# Designing a nanobody against Nonlabens thymidylate synthase

Target, thymidylate synthase from Nonlabens: MLSITYYDLSYVELFVFPKYMIAQVKNGTILEPENNDELNKIAQRHFAGKNFVYISNRVFEYNVSPMTYIETSKISNLKGMVIVTNTEIGKKTAIFESKFYSKDFMVVSTVEDAINWAVHLLEKFE

Starting nanobody (numbered sequentially along the chain): QLQLVESGGGLVQAGGSLRLSCTASGFTAVMGWFRQGPGKEREFVASILVVDGSTYYADSVKGRFTISRDNAKNTLYLQMNSLKSEDTAVYYCAADTSLKDPYSPGPVKYDYWGKGTRVTVSS

Predicted starting complex, target first:
């Protein structure tokens, strides 16, 4: 049985799997620095000492500041990030954001492709 | 492990055309072509992002070469027109699974390489 831990926060839904977490930011959210701090604490709770991938399933459009990506790049066991979007605007936004993240980064159109990418990436570190 | 297989190389007269193909066995984020002439270092030719199809070309081939990709077949193409003797080289398909530094012309960007296909342009 696949073990999934679910968080329903005011600004995001999180689905925590053994090797990756999927985040779905809620409609109308303006992410604040304390929101990112909370996500990092949850990730540390579940992934301390274990390599993982963060998957952002962008059901709704939102922006992530360059500083957020710079800080996220410092998390040593976070091996990569994946943006899931299927709109042309979402793709352009995610490609631009990738310039501020210093580790492996991907943009795909489906959650299935994001999971496949994450599993493949993590094999490099096993 | 991701494998890249090139095809389409051969002998062609100057001014002629040739189309190279490269099939990838797995997921890619960026794909590109490099070439290495006799006694020369490997040089960048062209690249394409899988996510949006945007392209980048070396100045020496701009206007003569066209990079393209068939997403359904996971196959990369290089259409080479108006070939010159200085285009004689072994052409290598390269790929990476990350969008990090997607327009870098350096071979260090690319983790996966094909064995190459030879193109000879006769005068």
């Amino acid at each position: 049985m696949l073990s999934i831990t679910y968080y329903d926060l005011s600004y995001v839904e999180l689905f925590v799997f053994p090797k990756y977490m999927i985040a779905q930011v809620k409609n109308g959210t303006i992410l604040e620095p304390e929101n990112n701090d909370e996500l990092n604490k949850i990730a540390q709770r579940h992934f301390a000492g274990k390599n993982f991938v963060y998957i952002s399933n962008r059901v709704f459009e939102y922006n992530v500041s360059p500083m957020t990506y710079i800080e996220t790049s410092k998390i040593s066991n976070l091996k990569g990030m994946v943006i899931v979007t299927n709109t042309e605007i979402g793709k352009k936004t995610a490609i631009f954001e990738s310039k501020f993240y210093s580790k492996d980064f991907m943009v795909v159109s489906t959650v299935e492709d994001a999971i496949n990418w994450a599993v493949h990436l993590l094999e490099k570190f096993e | 492990q991701l494998q890249l297989v090139e095809s389409g190389g051969g002998l062609v007269q100057a001014g002629g055309s040739l189309r190279l193909s490269c099939t990838a066995s797995g997921f890619t984020a960026v794909m590109g072509w490099f070439r290495q002439g006799p006694g020369k270092e490997r040089e960048f030719v062209a690249s394409i992002l899988v996510v949006d199809g945007s392209t980048y070309y070396a100045d020496s081939v701009k206007g003569r070469f066209t990079i393209s990709r068939d997403n359904a077949k996971n196959t990369l193409y290089l259409q080479m027109n108006s070939l010159k003797s200085e285009d004689t080289a072994v052409y290598y398909c390269a790929a990476d699974t990350s969008l990090k530094d997607p327009y870098s012309p350096g071979p260090v960007k690319y983790d996966y390489w094909g064995k190459g296909t030879r193109v000879t342009v006769s005068s």

All structures and binding outcomes here are computed predictions, and none has been measured.

## Around target Ile95 and Val107

Q: Which way does predicted affinity move with the nanobody mutations p.Val51Pro/p.Thr97Ser?

A: Upward, making this variant the parent sequence. Val51 touches target Lys91, Ile95 and Val107, whereas proline's compact ring rests against target Met106 and Val107. Ser97 keeps the backbone hydrogen bond to target Trp117 but lacks threonine's bond to target Lys124. Binder Asp52 also gains a salt bridge to target Lys92. Either mutation could be responsible.

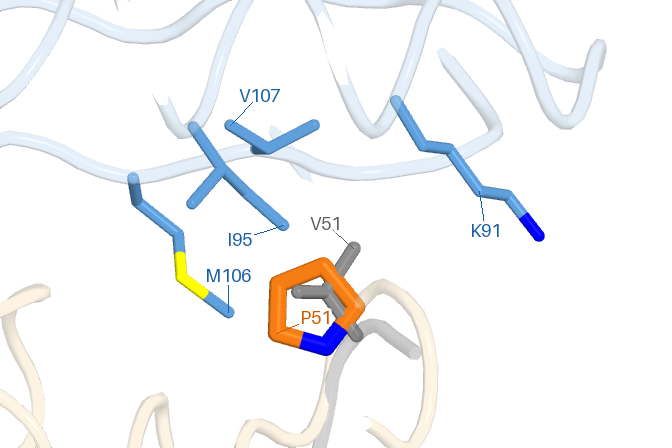
Binder p.Val51Pro beside target Lys91, Ile95, Met106 and Val107, with the old side chain gray, the new one orange and target residues blue. Throughout, dashed lines are the polar contacts of just the one model drawn; the discussion ignores those that don't recur across predictions.

Q: Good or bad for modelled binding: p.Pro51Val/p.Leu99Tyr?

A: Very bad, and no reliable complex emerges. In the parent sequence, Leu99 forms a backbone-to-backbone hydrogen bond with target Phe105 and lies along the hydrophobic strand from Phe105 to Val107. Since the starting nanobody docks with Val51, the larger, more polar tyrosine is the likelier culprit.

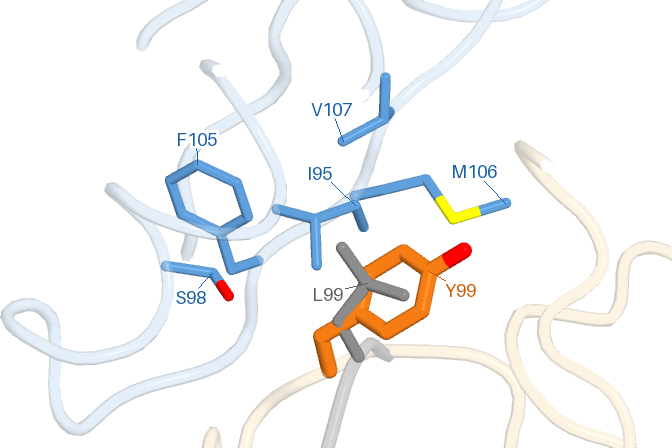
Binder p.Leu99Tyr with target Ile95, Ser98, Phe105, Met106 and Val107.

Q: Does p.Pro51Asp/p.Tyr112Arg reduce the binder's predicted hold?

A: Yes, sharply, and its placement becomes uncertain. Aspartate would bring a charge against nonpolar target Met106 and Val107, which is probably costly. Binder Tyr112 only grazes target Lys124, though an arginine there might repel it.

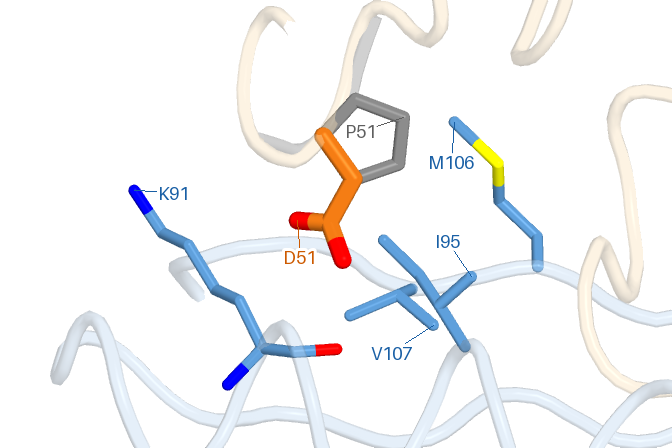
Binder p.Pro51Asp, overlaid on the parent's pose, with target Lys91, Ile95, Met106 and Val107.

Q: How does computed binding shift, if at all, with p.Leu49Asn/p.Pro51Val?

A: It shifts far downward. Binder Leu49 leans on target Ile95, while polar asparagine finds no lasting partner. Val51 touches target Ile95, Met106 and Val107, but binder Asp52 loses its salt bridge. Removing leucine's hydrophobic contact plausibly contributes.

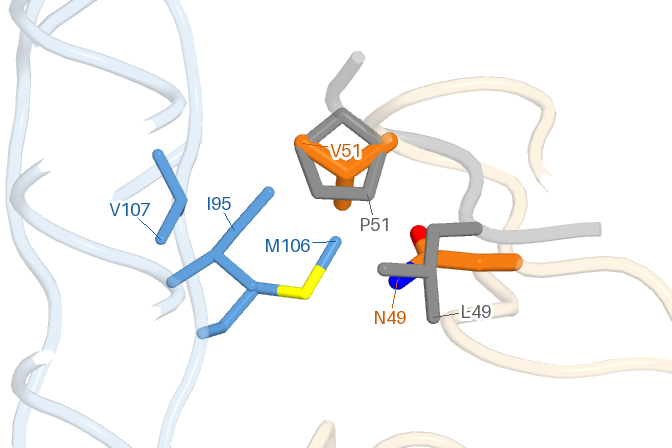
Binder p.Leu49Asn/p.Pro51Val with target Ile95, Met106 and Val107.

Q: In which direction does p.Pro102Ala/p.Tyr103Phe move expected affinity?

A: Upward, and both mutations join the parent sequence. Tyr103 has no stable contact, but phenylalanine, lacking the hydroxyl, settles against target Ile95 and Lys99. Binder Leu99 also reaches target Ser98, and binder Lys100 reaches target Ser102. Neither residue at binder position 102 engages the target steadily, although removing proline may let the loop adjust.

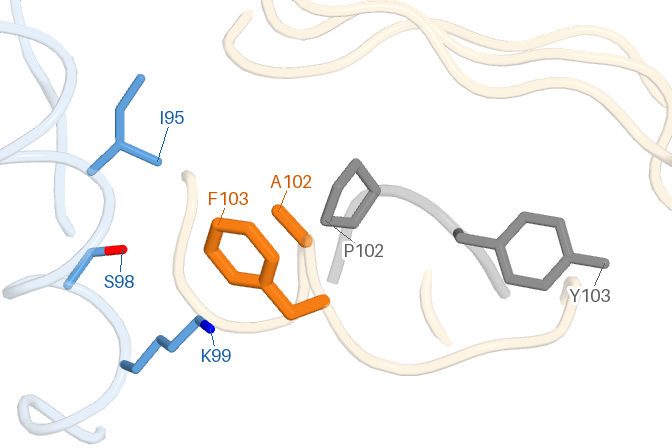
Binder p.Pro102Ala/p.Tyr103Phe with target Ile95, Ser98 and Lys99, the old binder overlaid on the new pose.

## Target Met106 and the nearby helices

Q: Is p.Ala29Thr/p.Ser97Gly good or bad for predicted binding?

A: Very bad, with no dependable docking. Binder Ala29 sits against target Met106, where branched threonine may not fit. Glycine could loosen the backbone through which Ser97 bonds to target Trp117. The two effects cannot be separated.

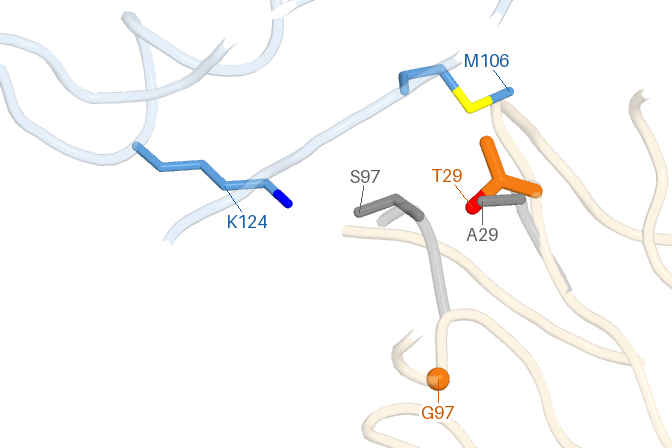
Binder p.Ala29Thr/p.Ser97Gly, overlaid on the parent's pose, with target Met106 and Lys124.

Q: Does p.Pro51Phe/p.Ser97Ala loosen the modelled hold?

A: Yes, greatly. Phenylalanine keeps proline's contacts with target Ile95 and Val107 and extends to target Thr85, Lys91, Val108 and Ser109. Ala97 retains the backbone bond, but binder Asp52 loses its salt bridge. The bulky ring may displace the loop, so a wider footprint need not mean a better fit.

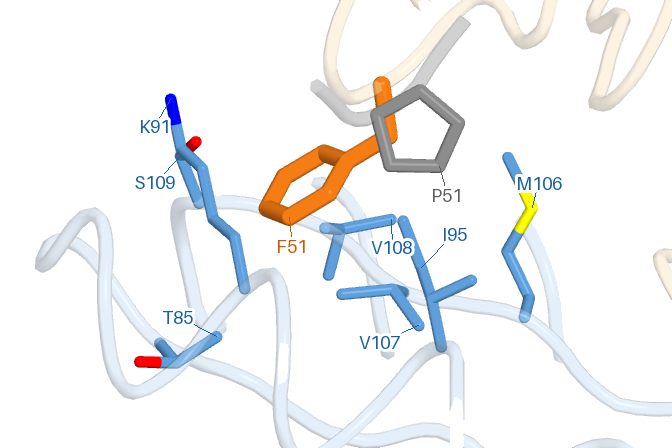
Binder p.Pro51Phe with target Thr85, Lys91, Ile95 and Met106 through Ser109.

Q: What shift, if any, does p.Gly106Asp bring to predicted binding?

A: An upward one, so the parent sequence takes on Asp106. Neither glycine nor aspartate contacts the target consistently. Binder Leu99 regains a contact with target Met106, but the contacts do not show how the mutation helps.

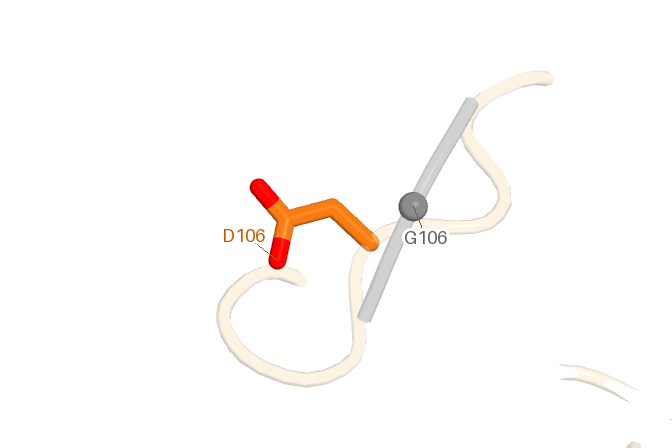
Binder p.Gly106Asp, with no target residue near enough to draw.

Q: Where does computed affinity go with p.Phe27Tyr/p.Asp52Leu?

A: Steeply downward, leaving no trustworthy bound arrangement. Leucine might preserve Asp52's contact with target Ile95, but cannot form its salt bridge to target Lys92. Tyrosine adds a hydroxyl to the ring that meets target Trp117. Either change could matter.

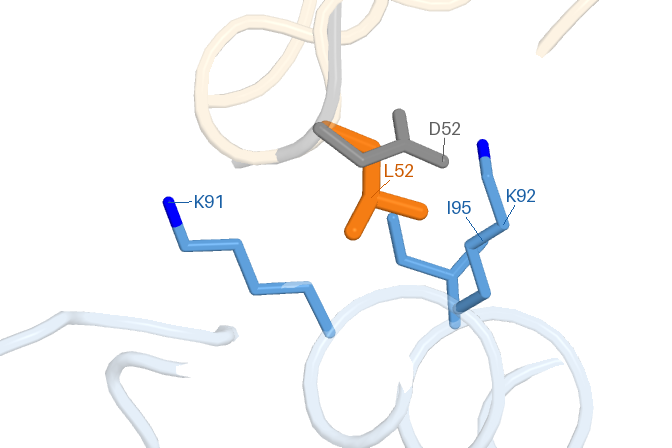
Binder p.Asp52Leu, overlaid on the parent's pose, with target Lys91, Lys92 and Ile95.

Q: Good or bad for expected binding: p.Pro51Val alone?

A: Bad. Pro51 now touches target Ile95, Met106 and Val107. Valine trades target Met106 for Lys91, and binder Leu99 loses that methionine too. This isolates a benefit of proline, which may come from stiffening the loop against the target strand.

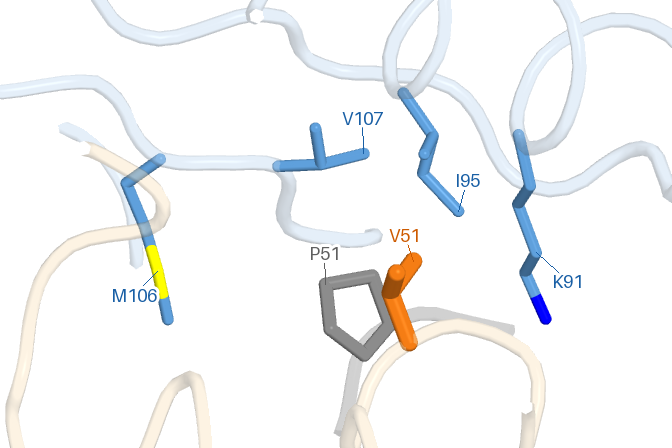
Binder p.Pro51Val with target Lys91, Ile95, Met106 and Val107.

## The target's strand edge, Asp104 and Trp117

Q: Does p.Leu99Trp/p.Phe103Asp weaken the predicted hold?

A: Yes, severely, and the nanobody cannot be placed with confidence. Tryptophan may be too large for leucine's seat on the target strand. Aspartate could in principle pair with target Lys99, but removes the ring covering target Ile95.

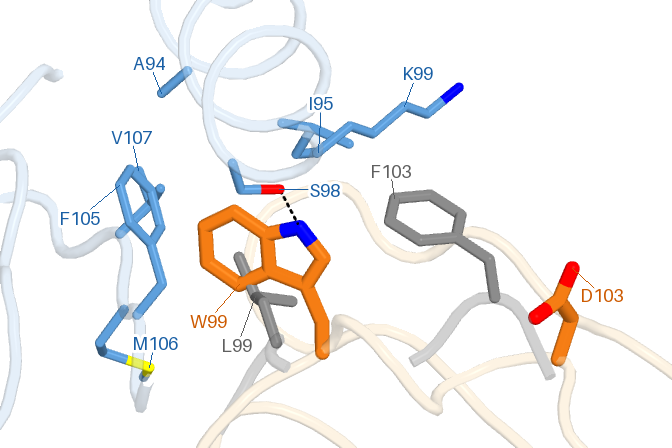
Binder p.Leu99Trp/p.Phe103Asp with target Ile95, Lys99, Phe105, Met106 and Val107.

Q: How, if at all, does modelled binding shift with p.Phe27Ile/p.Lys100Glu?

A: Far downward. Ile27 still touches target Trp117 and adds target Asn116. Glu100 keeps lysine's contacts with target Ser102 and Lys103 but puts negative charge near target Asp104, which loses its hydrogen bond from binder Ser98. Repulsion is a plausible cause, though losing the aromatic ring may contribute.

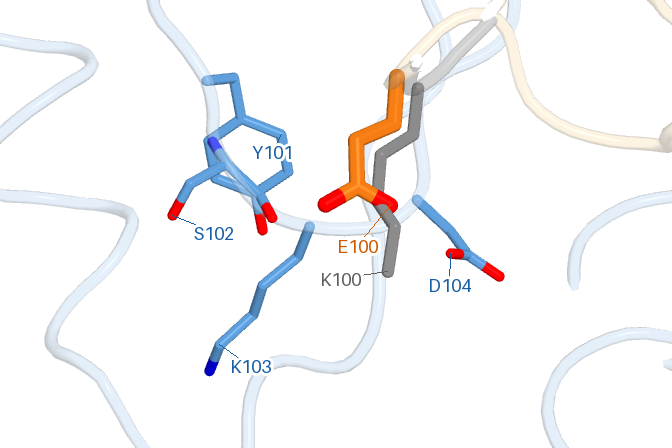
Binder p.Lys100Glu with target Tyr101, Ser102, Lys103 and Asp104.

Q: Which way does p.Leu49Glu/p.Ser97Thr send predicted affinity?

A: Sharply downward. Glu49 exchanges leucine's contact with target Ile95 for a salt bridge to target Lys99, while Thr97 keeps the backbone bond. Binder Phe103 leaves target Ile95 and Lys99, and binder Lys100 leaves target Ser102. The new charge pair apparently cannot repay the lost packing.

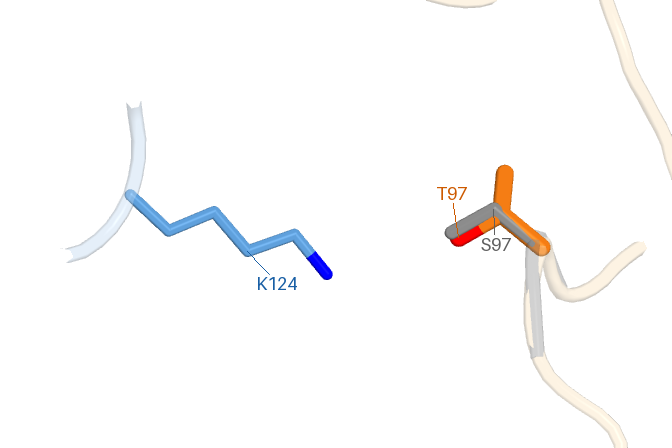
Binder p.Ser97Thr with target Lys124.

Q: Is p.Phe27Met/p.Ser98Pro good or bad for computed binding?

A: Very bad. Met27 retains target Trp117 and adds target Met106 and Asp113. Proline, however, has neither a hydroxyl nor a backbone NH, and Ser98's hydrogen bonds to target Asp104 and the Phe105 backbone disappear, probably the main cost. Binder Ser97 also swaps its backbone bond to target Trp117 for a different hydrogen bond to that residue.

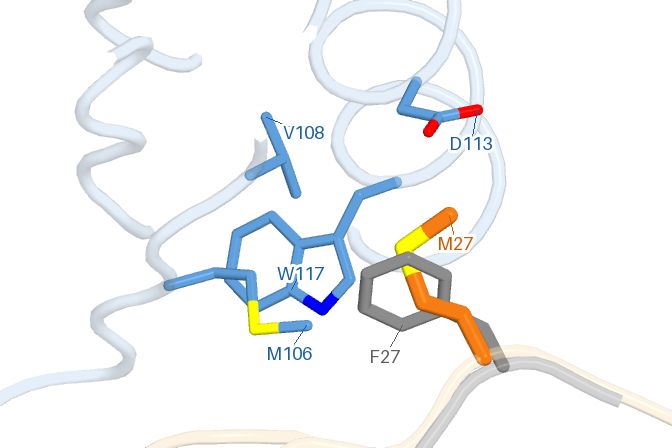
Binder p.Phe27Met with target Met106, Val108, Asp113 and Trp117.

Q: Does p.Leu99Asn reduce the expected hold?

A: Yes, drastically, and no convincing complex remains. Asparagine is near leucine's size and could offer the same backbone bond, which suggests that hydrophobic contact with target Phe105, Met106 and Val107 is essential here.

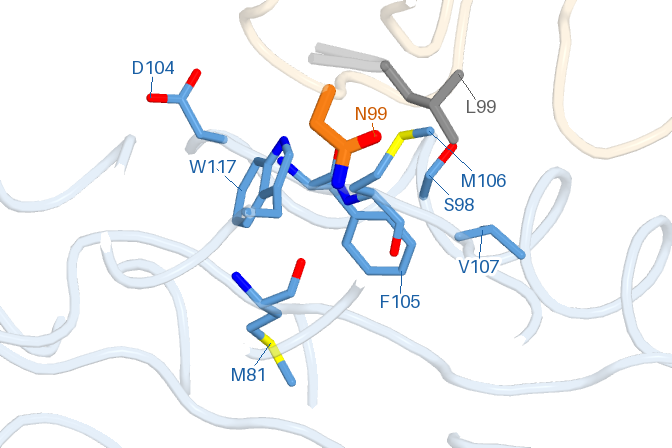
Binder p.Leu99Asn, overlaid on the parent's pose, with target residues including Phe105, Met106 and Val107.

## The whole interface

The best design carries p.Val51Pro/p.Thr97Ser/p.Pro102Ala/p.Tyr103Phe/p.Gly106Asp and is predicted to bind far better than the starting nanobody.

Its sequence: QLQLVESGGGLVQAGGSLRLSCTASGFTAVMGWFRQGPGKEREFVASILVPDGSTYYADSVKGRFTISRDNAKNTLYLQMNSLKSEDTAVYYCAADSSLKDAFSPDPVKYDYWGKGTRVTVSS

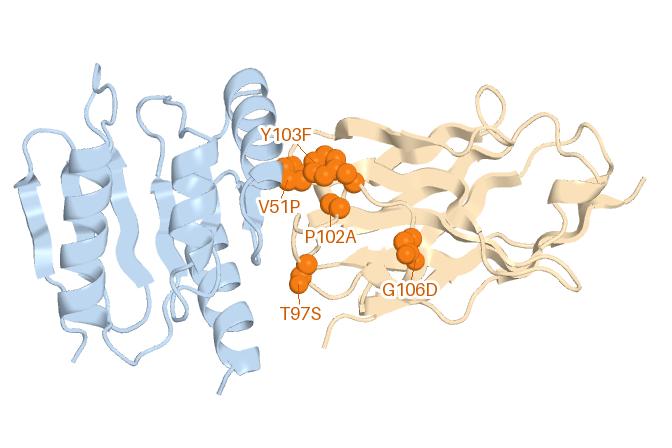
The final complex, with the target pale blue, the binder pale orange and side chains that differ from the start as orange spheres.

The predictions favor closely fitted nonpolar side chains on the target strand and Ile95. Single mutations support binder Leu99 and Pro51, while paired ones point to Leu49, Phe103 and a small Ala29, with Phe27 against target Trp117. Binder Asp106 also helps, for unclear reasons.

Around this core, the favored binder has acidic Asp52 for target Lys92, hydrogen-bonding Ser98 for target Asp104 and Phe105, and Ser97 with its backbone bond to target Trp117. It also keeps basic Lys100 beside the target loop.

In the binder, the predictions argue most directly against Asn99 and Val51. With less certainty, because the mutations come in pairs, they discourage large aromatics at 51 or 99, polar or charged residues at 49, 51 or 103, glycine at 97, proline at 98, an acid at 100 and loss of the acid at 52.